Fitting an antibody to a bacterial tautomerase family protein

A leucine near the end of a helix offers a greasy side chain to any binder approaching this site, with alanines, acids and amides nearby. The target is a bacterial tautomerase family protein, and the binder is an antibody Fv. All structures and binding changes here are computer predictions, not laboratory observations.

Target sequence: MPTAAIEIRRKYSREEETALIDAVQAAMIAALKVPHCTTMIRLFVHEPHRFVGPPDKGDQYTLVSIDCFIGRSVETKRALYQAIVQNLGLCGVPADHIKVVMREAPRENWAIRGGIPASDVALEYDVNI

Starting design: VH: QVQLVQSGAEVKKPGSSVKVSCKASGYTFSLYADSWVRQAPGQGLEYLGIINPLFDSTNYNEKFKGRVTITADKSTSTAYMELSSLRSEDTAVYYCARIIFSKRNFLPKEFVWGQGTMVTVSS VL: DVVMTQSPLSLPVTLGQPASISCRSSQSLLNAYGYNLLYWFQQRPGQSPRRLIYEASNRDSGVPDRFSGSGSGTDFTLKISRVEAEDVGVYYCMQLLELPHTFGQGTKLEIK

The two are predicted to dock like this:
Amino acid sequence: MPTAAIEIRRKYSREEETALIDAVQAAMIAALKVPHCTTMIRLFVHEPHRFVGPPDKGDQYTLVSIDCFIGRSVETKRALYQAIVQNLGLCGVPADHIKVVMREAPRENWAIRGGIPASDVALEYDVNI
Amino acid sequence: QVQLVQSGAEVKKPGSSVKVSCKASGYTFSLYADSWVRQAPGQGLEYLGIINPLFDSTNYNEKFKGRVTITADKSTSTAYMELSSLRSEDTAVYYCARIIFSKRNFLPKEFVWGQGTMVTVSS
Amino acid sequence: DVVMTQSPLSLPVTLGQPASISCRSSQSLLNAYGYNLLYWFQQRPGQSPRRLIYEASNRDSGVPDRFSGSGSGTDFTLKISRVEAEDVGVYYCMQLLELPHTFGQGTKLEIK
């Protein structure tokens, strides 16, 4: 059940926003080896004064926050971060304007299928990769 | 199927500029980038730069140190390459090439080349 | 910049015989997904380049099966199992891993 939030401070067109969402989703599917239907991507557009990045970064500064189950290796995490940076780079976001934060939680801290802890549900994919 | 049609051949004097156009037809909405490549007579292919028209982002081969400018007009599906301060060694065929990326994995899916534009620089 | 080095630069071949072209990059061309971003192009006399092989080993649509690509990381090979008269031209490898994109010097294939 990996999810991501993309937070930006620059206004993009609808077409550009779709490209940013697709970039992060494609990276998560490829690196985490999960079905397309199990990812959720949210885009948040902030007024510039509400999203203050590092002083030396411009209006393209982008935060990607990922929530996933505990169990992925450092190698998988490295591949995920690199894929996100690479795909957003195709959208014109400079590599040094991208921060990725991963938050991991045990399966019982997630509720799915109408309030069932994810620890009680059989997954269709392998978390320990 | 995308086709790229470039502007006609040009003869220029040293020190002047040339602007080559590249018009796409059969465009489908997808992530793509337009690159520019040249080939001097009897020589290999040399990369000049690239533009992603959706984001208006560019990257240039540093060899050309501010002599090249690549732009795009999405409304006419046309990319442009301008090379300034021309010298005789800039005599070449100039190609535009479109890289179409897969939405699913963001890998290069297709390459489409224009027919080339001969630019001759002579006094 | 990623330097691409082809060998040989000139390749005279007898009709019907195999041909092999090597391409070496100054750094690995594997991307974050494990794909080699190495591409082979053919340029017939007087024509624009045409893609033959994508991602090191996959033939493009309409490319005869006598063409094959192999290799990974830094070392890549284009092979033609039986050279035909229409195969005359210049062959280029190209990397798309990093900007600026770069080409090998080209290999001119000629019939003896």

Numbering runs sequentially along each chain, and binder residues are marked VH or VL. At the start, that leucine, target Leu90, meets VH Asn52, Phe101 and Phe106. Each round edits the best design so far and is compared with it.

Round 1. VL Leu37, in CDR-L1, only grazes target Gln86. What does L37K do?

Result: The edit is predicted to impair binding and is dropped. No reliable pose emerges, so contacts cannot explain the loss.

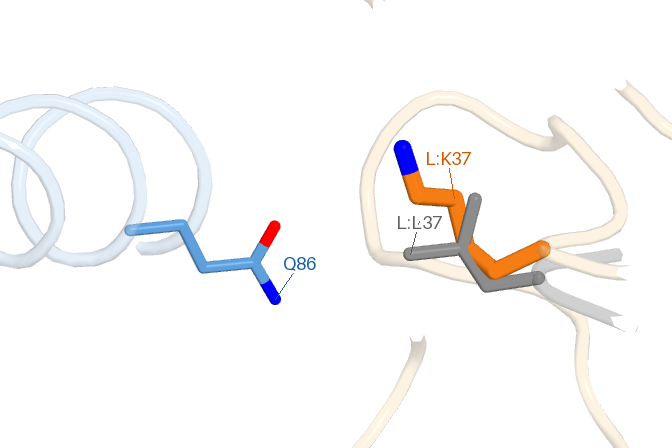
VL L37K is shown near target Gln86, with the old side chain gray, the new one orange and target residues blue. In every panel, a dashed line is a polar contact in that particular model; only those that persist from model to model count as bonds in the text.

Round 2. VH Leu31, in CDR-H1, just reaches target Leu90. How does L31F fare?

Result: It is predicted to improve binding and is kept. VH Phe31 rests against target Ala19, Leu90 and Cys91, so its longer reach probably makes better use of this nonpolar patch.

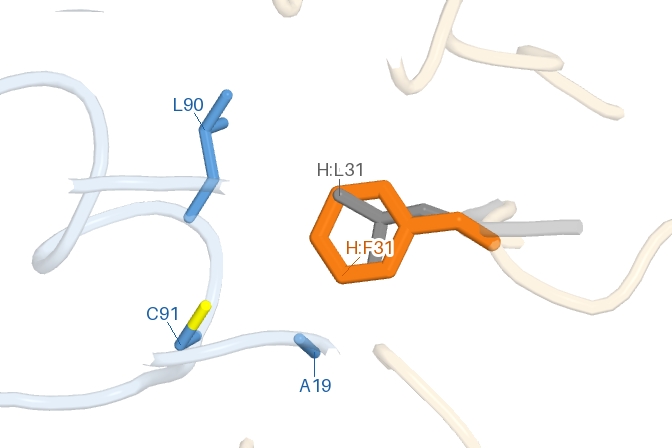
VH L31F is shown with target Ala19, Leu90 and Cys91.

Round 3. VH Phe106, in CDR-H3, lies across target Asp22, Ala23, Ala26, Asn87 and Leu90. What follows from F106P?

Result: Proline is predicted to impair binding severely, so phenylalanine stays. The new pose is uncertain. Proline probably cannot span two target helices as the aromatic ring does, and it may also distort the loop.

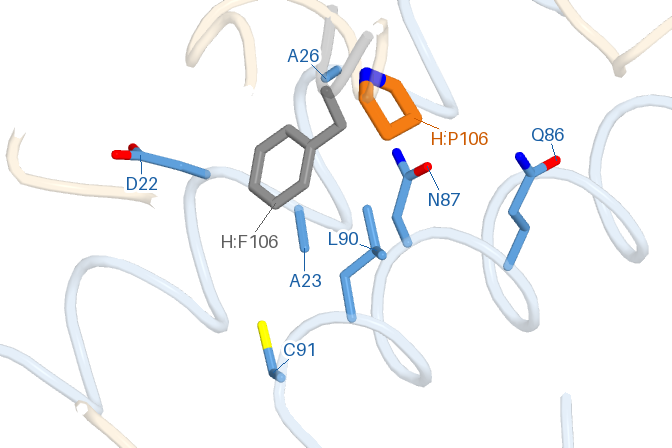
VH F106P is shown with target Asp22, Ala23, Ala26, Asn87 and Leu90.

Round 4. VH Ser30 brushes target Glu15, while VH Phe31 covers target Ala19, Leu90 and Cys91. What about S30A/F31N?

Result: The pair is predicted to impair binding greatly and is set aside. It gives no dependable pose. A polar amide may suit the nonpolar patch poorly, but the two edits cannot be separated.

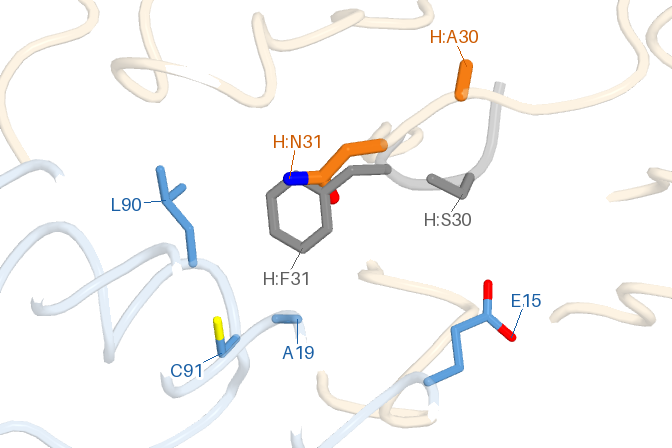
VH S30A/F31N is shown with target Glu15, Ala19, Leu90 and Cys91.

Round 5. In CDR-L1, VL Asn31 skims target Gln86, and VL Tyr33 sits against target Ala30 and Ala83 while hydrogen bonding to Asn87. How does N31D/Y33E compare?

Result: These edits are predicted to impair binding, and neither is kept. VL Asp31 still skims the glutamine and VL Glu33 meets both alanines, but the hydrogen bond disappears, and VH Phe106 loses target Ala26. One plausible cost is bringing two negative charges to an uncharged surface.

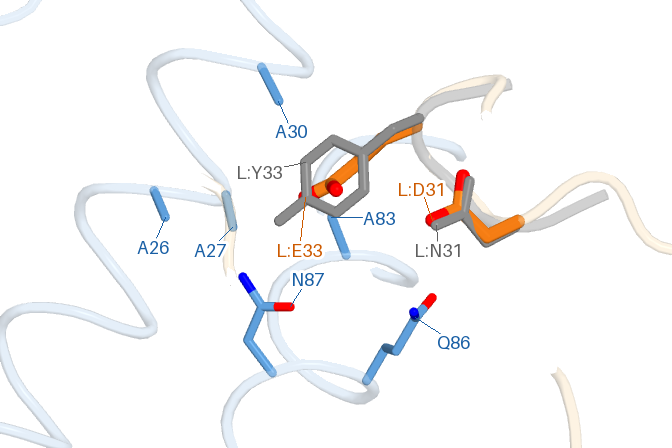
VL N31D/Y33E is shown with target Ala26, Ala30, Ala83, Gln86 and Asn87.

Round 6. VH Leu54, in CDR-H2, leans on target Glu15 and Glu16. What is the effect of L54H?

Result: Histidine is predicted to impair binding sharply, and leucine remains. No trustworthy pose is available. Leucine may fit against the carbon stems of the glutamates in a way that a flat, polar ring cannot.

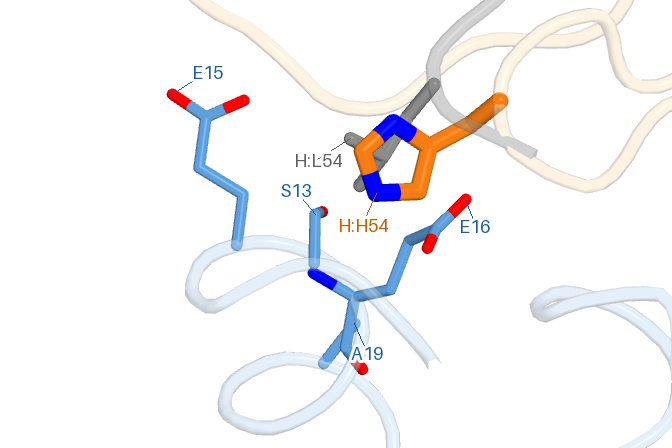
VH L54H is shown with target Ser13, Glu15, Glu16 and Ala19.

Round 7. With VH Leu54 against the same two target glutamates, what does L54R bring?

Result: It is predicted to impair binding severely and is discarded. Opposite charges might be expected to pair, but there is no reliable pose to support a salt bridge. Fit may matter more here than charge.

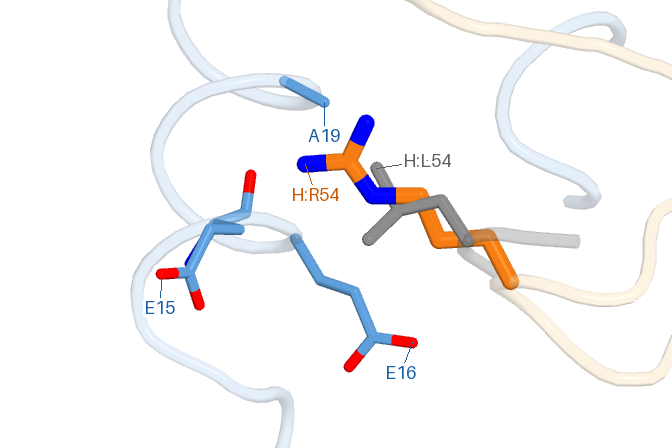
VH L54R is shown with target Glu15, Glu16 and Ala19.

Round 8. What if L54Y replaces VH Leu54, beside target Glu15 and Glu16, with tyrosine?

Result: Tyrosine is also predicted to impair binding greatly, again without a settled pose, so leucine stays. All three replacements are larger or more polar, which suggests a need for a compact aliphatic side chain.

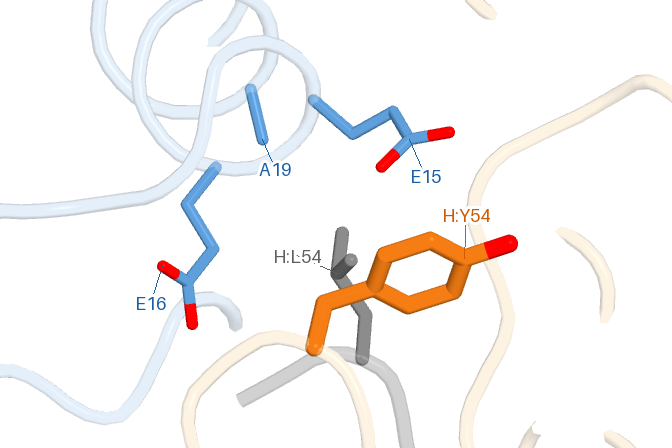
VH L54Y is shown with target Glu15, Glu16 and Ala19.

Round 9. VL Asn31 lightly touches target Gln86, and VL Tyr33 contacts target Ala30 and Ala83 and hydrogen bonds to Asn87. What happens with N31S/Y33F?

Result: Predicted binding is essentially unchanged, and the edits are not carried forward. VL Ser31 makes no lasting contact, while VL Phe33 keeps both alanines without the hydrogen bond. VH Phe106 loses target Ala26. Round 5 shares these last two losses, so its penalty more likely comes from the added charges or the missing ring.

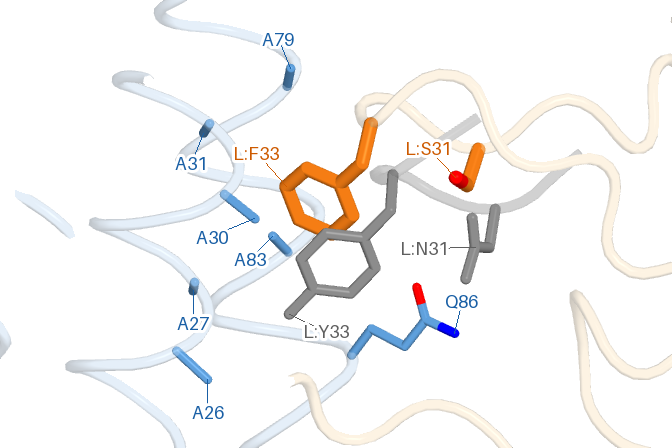
VL N31S/Y33F is shown with target Ala26, Ala30, Ala83 and Gln86.

Round 10. VH Asn105, in CDR-H3, makes glancing contact with target Ala26. How does N105T turn out?

Result: Threonine is predicted to improve binding and joins the best design so far. Its contact with the alanine is just as faint, so the contacts leave the gain unexplained. Its branched side chain might steady the loop.

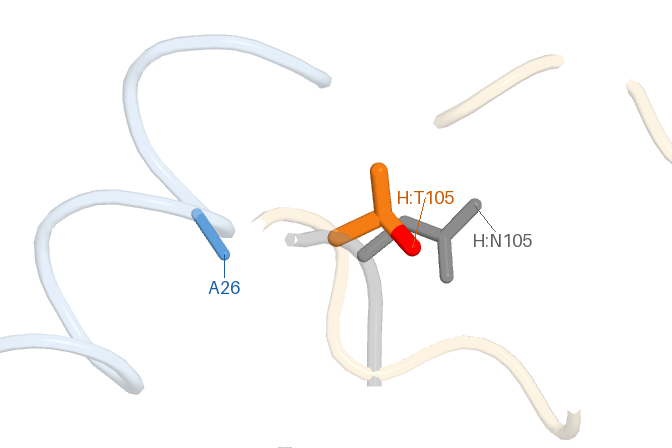
VH N105T is shown with target Ala26.

Round 11. VH Ser57, in CDR-H2, brushes target Cys91 and Gly92, and VH Phe101, in CDR-H3, presses on target Leu90. What comes of S57T/F101Y?

Result: Together they are predicted to improve binding, and both are kept. VH Thr57 grazes only the glycine, and VH Tyr101 stays on the leucine. Elsewhere, VL Asn31 and Ala32 settle against target Gln86, with a hydrogen bond from the VL Ala32 backbone. A shift in how the Fv sits may account for the gain, though neither edit can be credited alone.

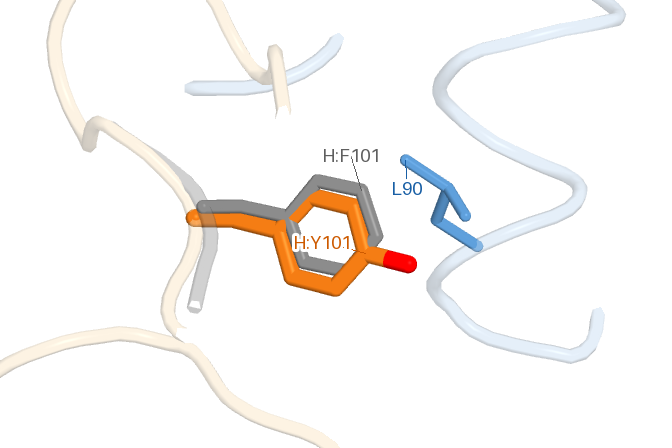
VH F101Y is shown with target Leu90.

Round 12. VH Phe55, in CDR-H2, nestles among target Tyr12, Glu16, Ala19, Leu20 and Cys91. What does F55I do?

Result: The edit is predicted to impair binding severely and is dropped. VH Ile55 meets only target Cys91 and Gly92, and VL Asn31 and Ala32 lose their packing against target Gln86. Being hydrophobic is apparently not enough without the ring's size and shape.

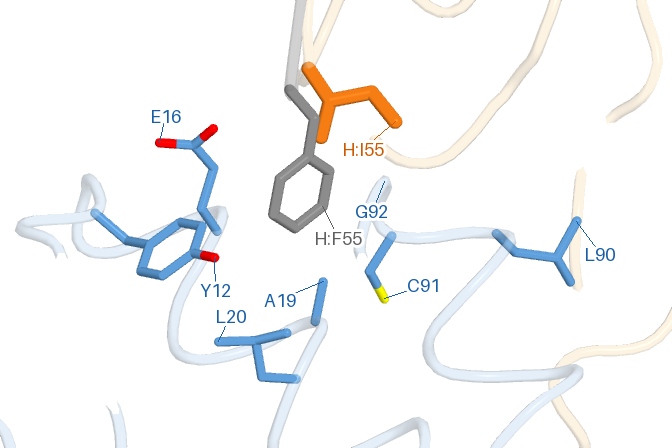
VH F55I is shown with target Tyr12, Glu16, Ala19, Leu20, Cys91 and Gly92.

Round 13. VH Thr57 just reaches target Gly92, while VH Phe111, in CDR-H3, has no consistent contact with the target. How does T57I/F111Y fare?

Result: This pair is predicted to improve binding and is carried forward. VH Ile57 lies against target Cys91 and Gly92, while VH Tyr111 still makes no regular contact. VH Lys103 gains a salt bridge to target Asp22, and VH Asn52 loses its hydrogen bond to the target Leu90 backbone. The new packing and charge pair may outweigh that loss, but each edit's share is unknown.

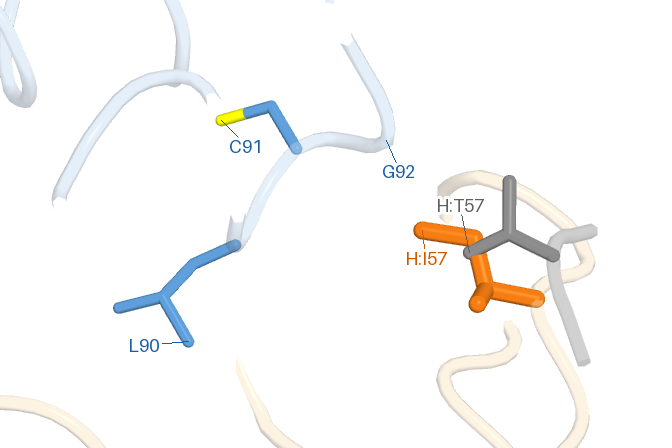
VH T57I is shown with target Leu90, Cys91 and Gly92.

Round 14. VH Phe55 still contacts target Tyr12, Glu16, Ala19, Leu20 and Cys91. What about F55N?

Result: Asparagine is predicted to impair binding greatly and is not kept. VH Asn55 meets only target Gly92. VH Ile57 loses target Cys91 and VH Lys103 parts from target Asp22, although VH Phe106 regains target Ala26. The small amide probably leaves the ring's space unfilled and lets the interface shift.

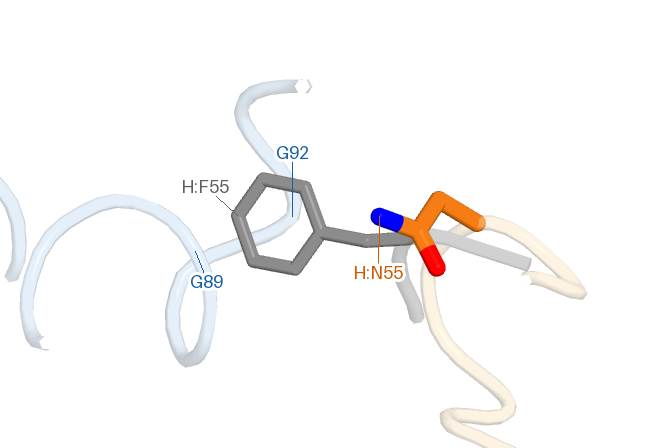
VH F55N is shown with target Gly89 and Gly92, with the old binder overlaid on the new pose.

Round 15. VH Phe31 rests on target Ala19, Leu90 and Cys91. What is the effect of F31M?

Result: Binding is predicted to stay about level, and phenylalanine is retained. VH Met31 packs against target Leu90 alone. Read alongside round 2, this suggests that firm nonpolar contact with that leucine matters more than aromaticity.

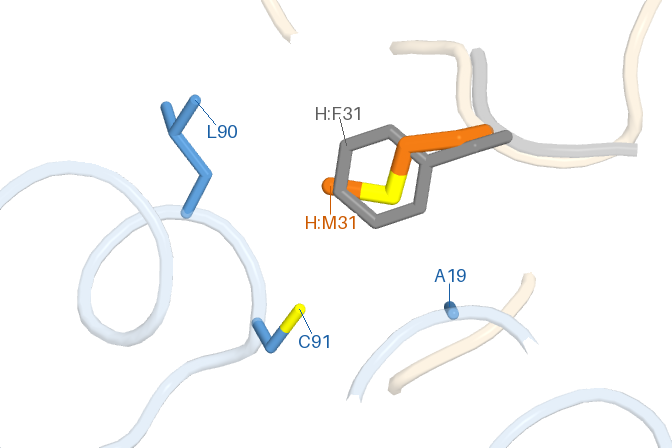
VH F31M is shown with target Ala19, Leu90 and Cys91.

The best design overall comes from round 13. It differs from the start by VH L31F/S57I/F101Y/N105T/F111Y, a combination predicted to improve binding greatly, and its interface is modelled with confidence.

Final design: VH: QVQLVQSGAEVKKPGSSVKVSCKASGYTFSFYADSWVRQAPGQGLEYLGIINPLFDITNYNEKFKGRVTITADKSTSTAYMELSSLRSEDTAVYYCARIIYSKRTFLPKEYVWGQGTMVTVSS VL: DVVMTQSPLSLPVTLGQPASISCRSSQSLLNAYGYNLLYWFQQRPGQSPRRLIYEASNRDSGVPDRFSGSGSGTDFTLKISRVEAEDVGVYYCMQLLELPHTFGQGTKLEIK

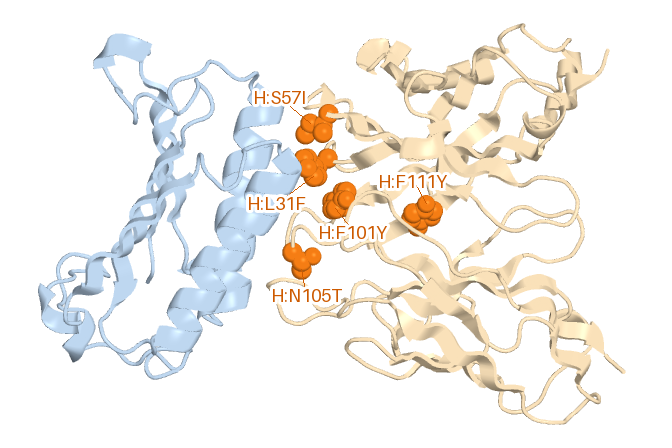
The whole final complex is shown with the target pale blue, the binder pale orange and the side chains that differ from the start as orange spheres.

The predictions favor a binder that covers target Ala19, Leu90 and Cys91 with nonpolar side chains. They favor phenylalanine at VH 55, reaching toward target Tyr12 and Leu20, and at VH 106, spanning two helices. VH 54 does best with leucine despite its acidic neighbors on the target, and VH 31 accepts phenylalanine or methionine.

Around this core, the predictions favor VH Thr105 and, with only paired edits as evidence, VH Ile57, Tyr101 and Tyr111. In the final model, VH Lys103 pairs with target Asp22, VH Arg104 rests on target His36, and VL Asn31 and Ala32 hold target Gln86. An aromatic ring at VL 33 suits target Ala30 and Ala83, and its hydrogen bond appears dispensable.

The predictions argue against shrinking VH 55, against proline at VH 106, against histidine, arginine or tyrosine at VH 54, and against lysine at VL 37. They also disfavor the pairs that put asparagine at VH 31 or acids at VL 31 and 33.